# Reading the F54 strand: a nanobody against a DUF4176 domain protein

The most distinctive feature of this site is a phenylalanine that sits in an exposed strand of the target, with flat, greasy neighbors on one side and acidic loops on the other. A binder here has to pair with that strand while also answering the charge around it. The target is a DUF4176 domain-containing protein from Paenibacillus dendritiformis, and the binder is a nanobody. Every structure here is a model and every verdict on binding is a prediction computed from such a model; nothing has been measured.

Target sequence: MEKLLPIGSVVRLRNGEKRIMIYGRYQKKVNSELVFDYIACLYPEGNMNPNQAFLFDHDLIEEIYFRGFQDIEELSYNQMLQDYRERVDDSN

Starting nanobody: QVQLVETGGGLVQPGGSLRLSCAASGFNFRDHYLGWARQVPGKGLEWVSYIKRSGSKVYQDSVKGRFTISRDNAKSTVYLQMNSLKPEDTAVYYCATWPAVQRIGDDDDSWGQGTQVTVSS

Co-folded model of the target and the binder:
């Protein structure tokens, strides 16, 4: 299971042309039990309308244009996310 | 048009097993998440399990270890193997699907008509 991109990463999805910027990770959809790897807004517009944000998993990313900022704090948080994601994944 | 057709429901004794099938059409099955929800008598709709396009699976705690979700992309079919059934598993079971990429404001989910599962002696 691959670690998630840092927030601030700019990507394009399979079958899409618009660039989007990841602003959240391990995102639960409201009123749902569905959990997605990422939530992203349009690049460069930003999160102007929260109802227009994209929810998707890492395997849908076609291209990474920019990898967001990573320091010790981000690396530590990402490892915690990875440990939790591996614990809840029940791919029997 | 999206279609989901559930089969395999019925009456079974406690401790028994059933296998639900959901045949899907009208969308790109490989690019969708599939899942099962249930309507328990006297309660609201609750999710049971879903399977991502990656094969990643998630279960409600009350069914973990007893139920197994699987998908066959070649047959456009999702399954729910239900073992060690209990009376509290009695419900109408619905197959559901979602696009792998969603927008928060969109209602992109689609549901089948449901199949009755009754666990009773």
């Amino acid at each position: 299971m691959e670690k998630l991109l840092p927030i601030g990463s700019v990507v394009r999805l399979r079958n899409g042309e618009k660039r989007i910027m990841i602003y959240g990770r391990y995102q639960k959809k409201v009123n749902s039990e569905l959990v997605f790897d990422y939530i992203a807004c349009l690049y460069p517009e930003g999160n102007m309308n929260p109802n227009q944000a994209f929810l998707f998993d890492h395997d849908l990313i076609e291209e990474i244009y920019f990898r967001g900022f990573q320091d010790i704090e981000e690396l530590s948080y990402n490892q915690m996310l990875q440990d939790y994601r591996e614990r809840v994944d029940d791919s029997n | 048009q999206v279609q989901l057709v559930e089969t395999g429901g019925g009456l079974v004794q406690p401790g028994g097993s059933l296998r639900l099938s959901c045949a899907a059409s009208g969308f790109n099955f490989r690019d969708h998440y599939l899942g099962w929800a249930r309507q328990v008598p006297g309660k609201g709709l609750e999710w049971v399990s879903y399977i991502k396009r990656s094969g990643s699976k998630v279960y409600q705690d009350s069914v973990k270890g007893r139920f197994t979700i699987s998908r066959d992309n070649a047959k456009s079919t999702v399954y729910l193997q239900m073992n060690s059934l209990k009376p509290e598993d009695t419900a109408v079971y619905y197959c559901a699907t979602w696009p792998a990429v969603q927008r928060i404001g969109d209602d992109d989910d689609s549901w089948g008509q449901g199949t009755q599962v009754t666990v009773s002696s």

Numbering simply counts along each chain, so nanobody positions do not follow an antibody scheme. The phenylalanine is target F54. In the starting model, the nanobody's CDR3 runs beside it, with backbone hydrogen bonds from Q102 to target L55, I104 to A53 and G105 to N51. CDR2 covers target L34 and reaches the acidic residues D57, D59 and D90. CDR1 adds D31, which forms a salt bridge with target R14, and Y33, near F36 and D57.

## Target L34 and the F54 strand

The first mutant is Y50→L, in CDR2, and it scores level with the working design, which keeps Y50. The tyrosine side chain hydrogen-bonds to the backbone of target E33 and V35 and packs against L34. Leucine has no polar group to replace those bonds, and it only grazes L34. The level score suggests that the tyrosine's bonds contribute little to the prediction.

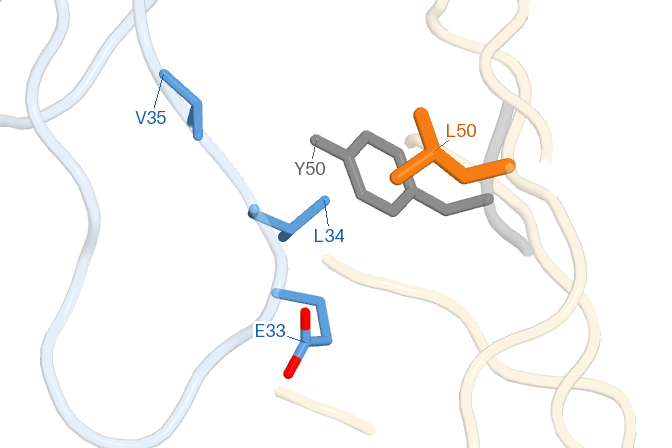
Y50→L beside target E33, L34 and V35, with the old side chain in gray, the new one in orange and the target's residues in blue. The close-ups each come from a single predicted structure, whose polar contacts are dashed; only those that persist from model to model count as bonds in the text.

The next mutant joins R53→Q + Q102→F + R103→I, and it scores far below the working design, so all three are dropped. R53 forms a salt bridge with target D59, Q102 hydrogen-bonds to K29, and R103 packs on Q52 and F54. The mutant's model is too uncertain for its new contacts to be read. Losing the positive charge facing D59 may contribute, but the three swaps cannot be separated.

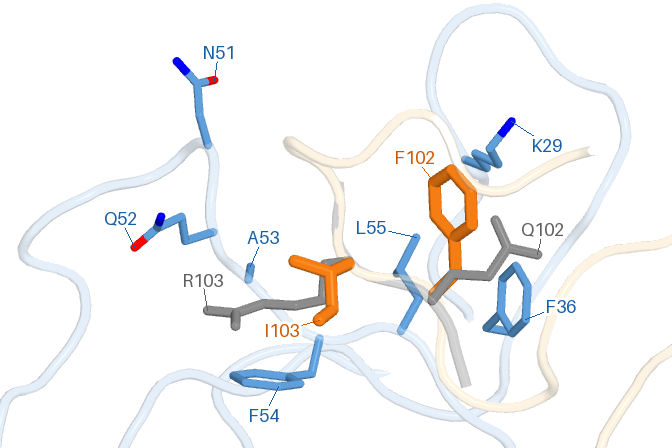
Q102→F and R103→I near target K29, F36, N51, Q52, A53, F54 and L55.

R103→L, taken alone in CDR3, is neither superior nor inferior by the score, and the working design keeps R103. The arginine side chain hydrogen-bonds to the backbone of target Q52 and lies against Q52 and F54. Leucine gives up the bond but still covers both residues. Its nonpolar side chain suits F54, which may be enough to offset the lost polar contact.

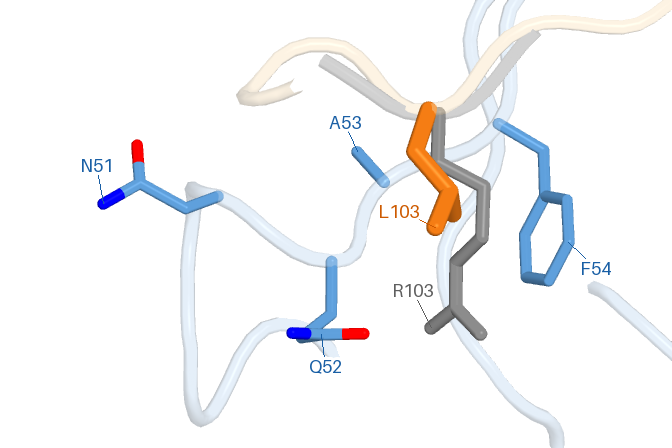
R103→L near target N51, Q52, A53 and F54.

## Target F36, D57 and the charged pair R14 and D59

Y33→N, in CDR1, leaves the score about where it was, and Y33 stays. The tyrosine packs on target F36 and hydrogen-bonds to D57; the smaller asparagine hardly reaches either. Elsewhere in the model, W98 now packs on F36, V101 on F56, and the nanobody's D109 forms a salt bridge with K29. These new contacts may make up for what the tyrosine gave.

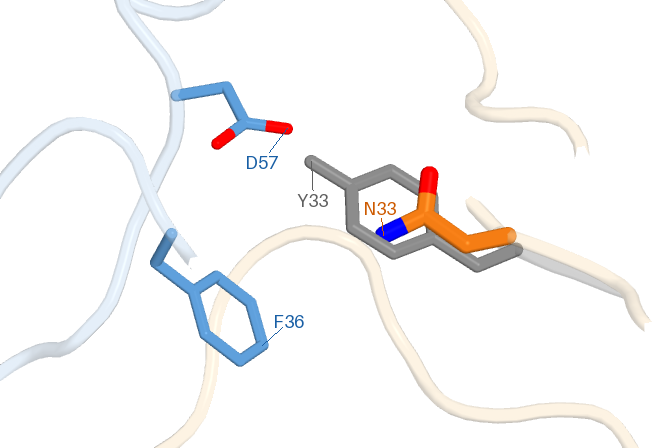
Y33→N near target F36 and D57.

The mutant R53→H + V101→M + Q102→Y scores below the working design and is not carried forward. H53 keeps a hydrogen bond to target D59 but not the salt bridge. M101 trades L60 for F54 and F56 while holding L13, and Y102 packs on K29, F36 and L55 with its backbone pairing intact. The backbone bond from G105 to N51 disappears. Larger side chains in CDR3 may disturb that pairing, though no single swap can be blamed.

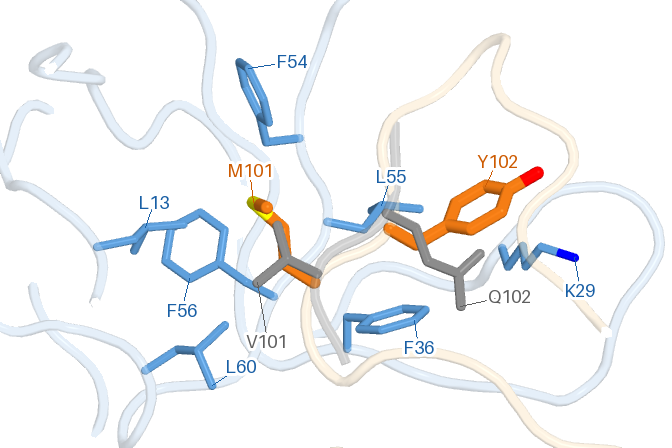
V101→M and Q102→Y near target L13, K29, F36, F54, L55, F56 and L60.

D106→E, near the tip of CDR3, matches the working design by the score, and D106 remains. Aspartate lies only at the margin of target K29, and glutamate, one carbon longer with the same negative charge, does no more. With charge and contact both essentially unchanged, a flat result is unsurprising.

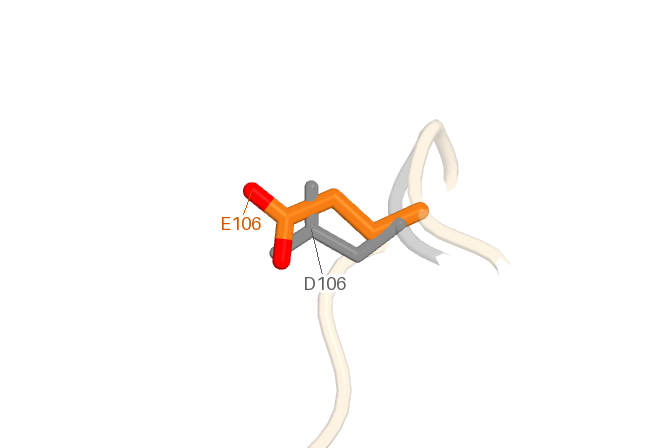
D106→E at the tip of CDR3, with no target residue close enough to be drawn.

R53→E, in CDR2, is predicted to destabilize the complex, so R53 is retained. Arginine pairs with target D59 while tolerating the like charge of R14. Glutamate reverses this: it forms a salt bridge with R14 but now faces D59 with the same negative charge. It still packs on L60. The likely reading is that attraction to D59 is worth more here than attraction to R14.

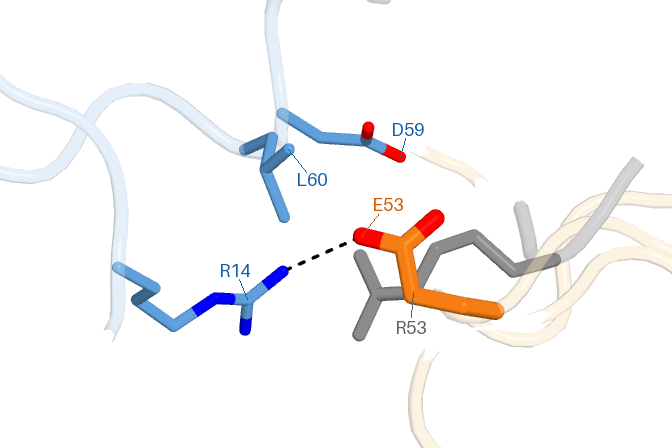
R53→E between target R14, D59 and L60.

## Target K29 and the D90 loop

Q102→V, in CDR3, earns a score equal to that of the working design, which keeps Q102. The glutamine side chain hydrogen-bonds to target K29 and packs on F36. Valine cannot make that bond, but it packs on K29, F36 and L55, and the backbone bond to L55 survives. Nonpolar contact and the retained pairing may together compensate for the missing polar one.

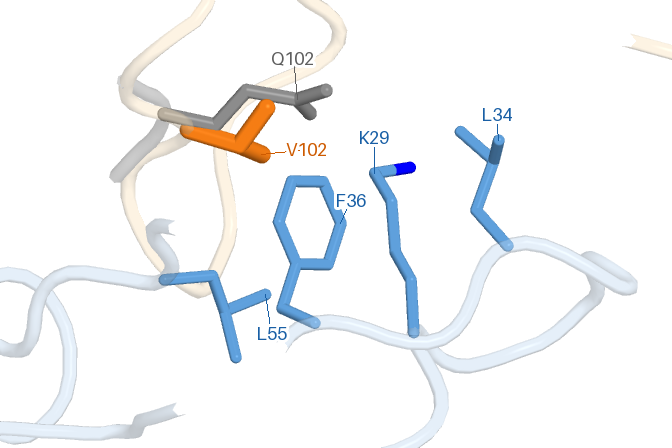
Q102→V near target K29, L34, F36 and L55.

K57→T, at the far end of CDR2, also draws with the working design, and K57 stays. Lysine contributes a bond between its backbone and that of target D90. Threonine keeps it and adds side-chain hydrogen bonds to the backbone of D90 and S91, while R53 loses its packing on D59. The extra bonds bring no predicted gain, perhaps because the shared backbone bond matters more than the side chain.

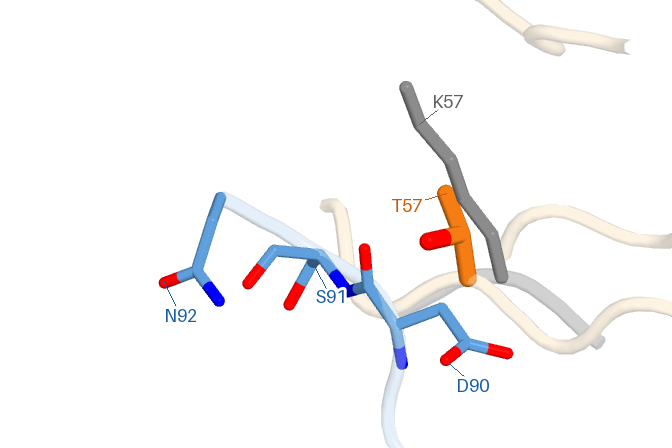
K57→T near target D90, S91 and N92.

## Behind CDR1 and along the F54 strand

L34→F changes a nanobody residue in CDR1 that does not steadily touch the target, and the mutant scores above the working design. It becomes the new working design. Contacts improve at a distance: the backbones of K57 and Y59 hydrogen-bond to target S91 and D90, and K64 forms a salt bridge with D90. Y50 loses its bond to V35. The larger aromatic side chain may shift the packing inside the nanobody, but the contacts do not show how.

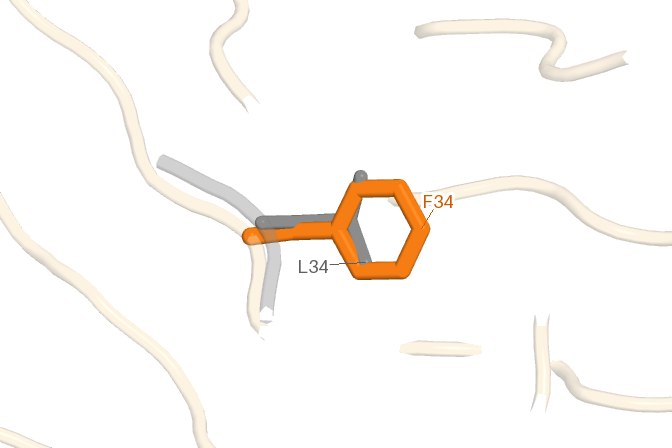
L34→F inside the nanobody, with no target residue close enough to be drawn.

R103→I, now tried by itself on that design, changes the score very little, so R103 is kept. The arginine here has a backbone bond to target K29 as well as its side-chain bond to the backbone of Q52. Isoleucine shows neither bond but still packs on Q52 and F54. As with leucine earlier, nonpolar cover of F54 may balance the polar losses.

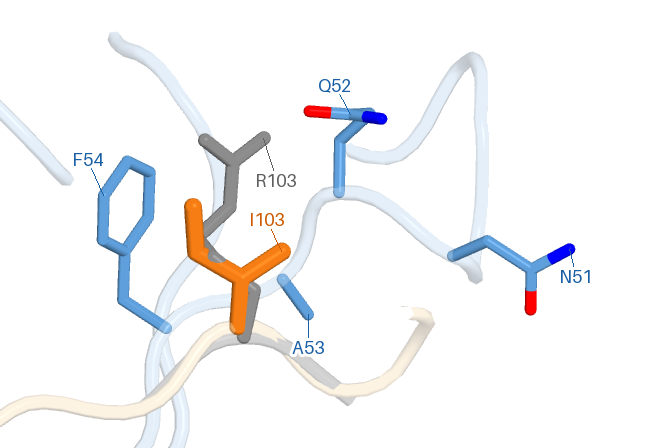
R103→I near target N51, Q52, A53 and F54.

V101→R, one step back from the middle of CDR3, is inferior by the score, and V101 is kept. Valine packs on target L13 and L60, a small nonpolar side chain against two others. Arginine stays near L13 and meets F54 but leaves L60, and R103 loses its packing on Q52. A long charged side chain is probably a poor match for this greasy spot.

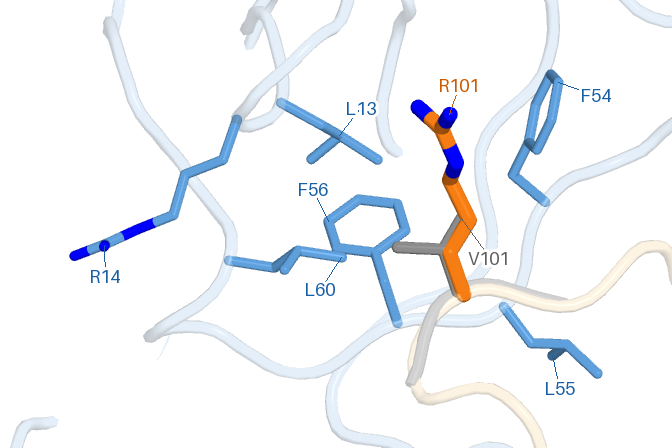
V101→R near target L13, R14, F54, L55, F56 and L60.

The mutant Y59→H + R103→H + G105→Y falls below the working design, which stays unchanged. H59 hydrogen-bonds to target D90 but no longer packs on it, and H103 still covers Q52 and F54. Y105 packs on V30 and N51 where glycine had paired with N51 through its backbone, and I104 leaves I39, N51 and A53 for V30. A bulky side chain in place of glycine may disrupt the strand pairing, but the swaps came together.

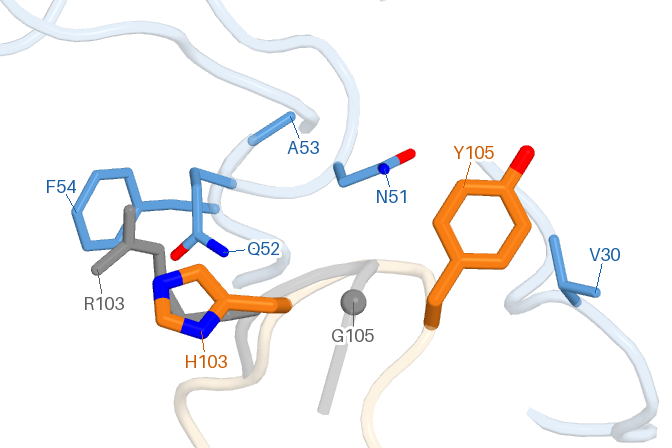
R103→H and G105→Y near target V30, N51, Q52, A53 and F54.

## Target L34 again, and the middle of CDR3

Y50→H is superior by the score and joins L34→F in the working design. By this point Y50 only packs on target L34, and the histidine does the same; Y33 even loses its contact with F36. The listed contacts therefore do not explain the gain. Histidine is smaller and more polar than tyrosine, which may suit the edge of this patch better, but that is a tentative reading.

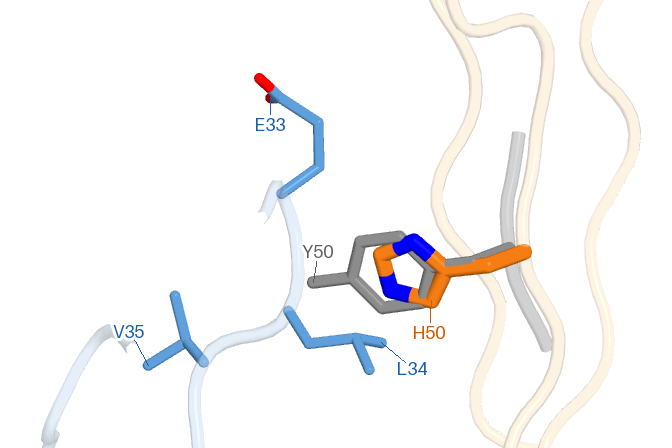
Y50→H near target E33, L34 and V35.

The mutant V101→I + R103→I + I104→A is predicted to stabilize the complex, and all three swaps are carried forward. I101 keeps the packing on target L13 and L60. I103 retains Q52, F54 and the backbone bond to K29 but loses the side-chain bond to Q52. A104 keeps its backbone pairing and packing at A53 while releasing I39, N51 and L55. A smaller residue at 104 may ease crowding, though credit cannot be divided; R103→I alone had made no difference on the earlier design.

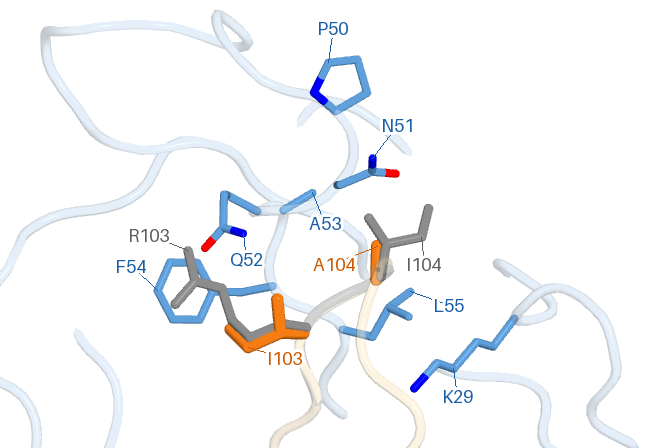
R103→I and I104→A near target K29, P50, N51, Q52, A53, F54 and L55.

## The D90 and S91 edge

Y59→K, in CDR2, scores far below the working design, and Y59 is retained. The tyrosine packs on target D90 and hydrogen-bonds to it through its backbone. Lysine loses both contacts and comes only loosely near E33, despite a charge that could attract D90. The salt bridge from D31 to R14 and the backbone bond from G55 to S91 vanish too. Losing the aromatic surface at D90 is a plausible cause.

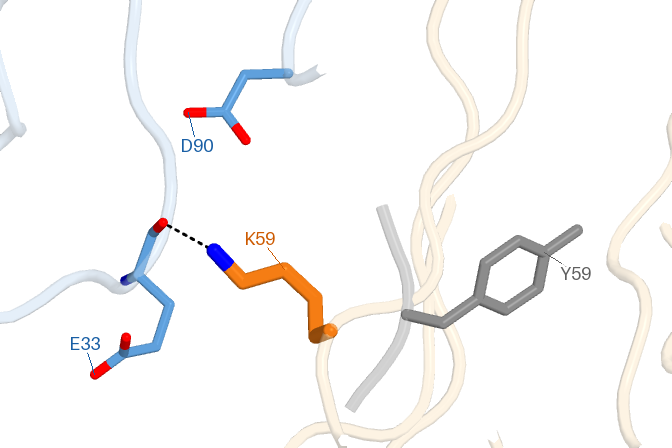
Y59→K near target E33 and D90.

The mutant R53→T + K57→N + I103→L is strongly inferior by the score, and none of it is carried forward. T53 is uncharged and holds neither D59 nor L60, and N57 loses the backbone bonds to D90 and S91. L103 still packs on Q52 and F54, without the backbone bond to K29. D31 also loses R14. The missing charge opposite D59 may matter, but the individual shares are unknown.

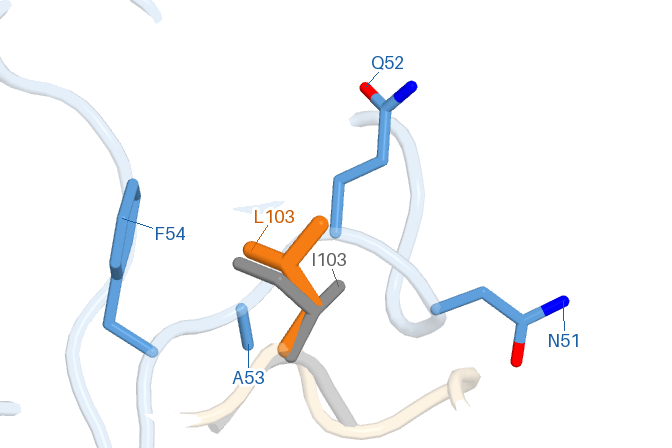
I103→L near target N51, Q52, A53 and F54.

K57→T + V58→L + W98→T leaves the prediction essentially unmoved, and the working design stands. T57 preserves both backbone bonds, to target D90 and S91. L58, like valine, sits at the fringe of V88 and D90. T98 gives up most of the tryptophan's packing on L34, and S56 loses its hydrogen bond to D89. The kept backbone bonds may help hold the score, although offsetting effects among the swaps cannot be ruled out.

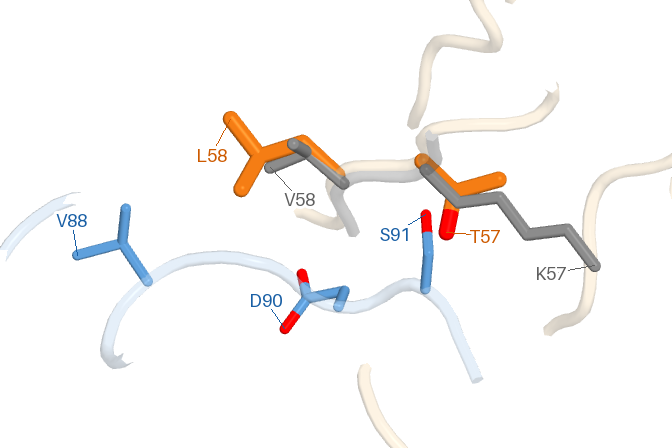
K57→T and V58→L near target V88, D90 and S91.

## The complete interface

The best design overall carries L34→F, Y50→H, V101→I, R103→I and I104→A, and it scores far above the starting nanobody. The model of its interface is a confident one, though still only a model.

Final nanobody: QVQLVETGGGLVQPGGSLRLSCAASGFNFRDHYFGWARQVPGKGLEWVSHIKRSGSKVYQDSVKGRFTISRDNAKSTVYLQMNSLKPEDTAVYYCATWPAIQIAGDDDDSWGQGTQVTVSS

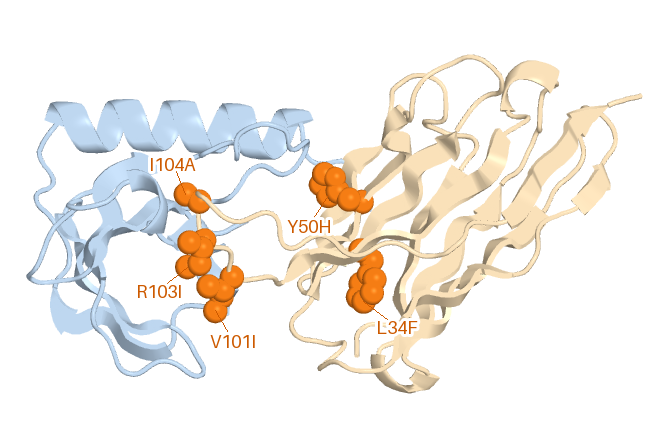
The whole final complex, with the target in pale blue, the nanobody in pale orange and the side chains that differ from the start as orange spheres.

## What this target wants from a binder

The predictions favor a CDR3 that pairs with the F54 strand through its backbone and presents modest, nonpolar side chains. Position 101 suits valine or isoleucine against target L13 and L60; arginine lowers the score there. Position 103 is forgiving, since arginine, leucine and isoleucine score alike when swapped singly, provided F54 stays covered. Position 102 accepts glutamine or valine, while its larger aromatic swaps appear only in losing groups. Alanine at 104 belongs to a winning group, and glycine at 105 is the cautious choice, as its one replacement came in a losing group.

In CDR2, the predictions favor a positive charge at position 53 facing target D59. Glutamate alone is worse there, and glutamine, histidine and threonine all occur in losing groups. Tyrosine at 59 is the clearest requirement beside D90: lysine is far worse, and histidine fares no better in company. Position 57 tolerates threonine, which keeps the backbone bond to D90. Position 50 favors histidine, though for reasons the contacts leave open.

Some visible contacts appear less decisive. Y33 can become asparagine without a predicted cost, and W98 can become threonine at least within a group. L34→F shows that a residue away from the target can still matter. D31, K52 and K64 make salt bridges with R14, D57 and D90 in the final model, but no swap tests them, so keeping them is prudent rather than proven. What to avoid is negative charge facing D59, a long charged side chain between L13 and L60, and the loss of the aromatic residue beside D90.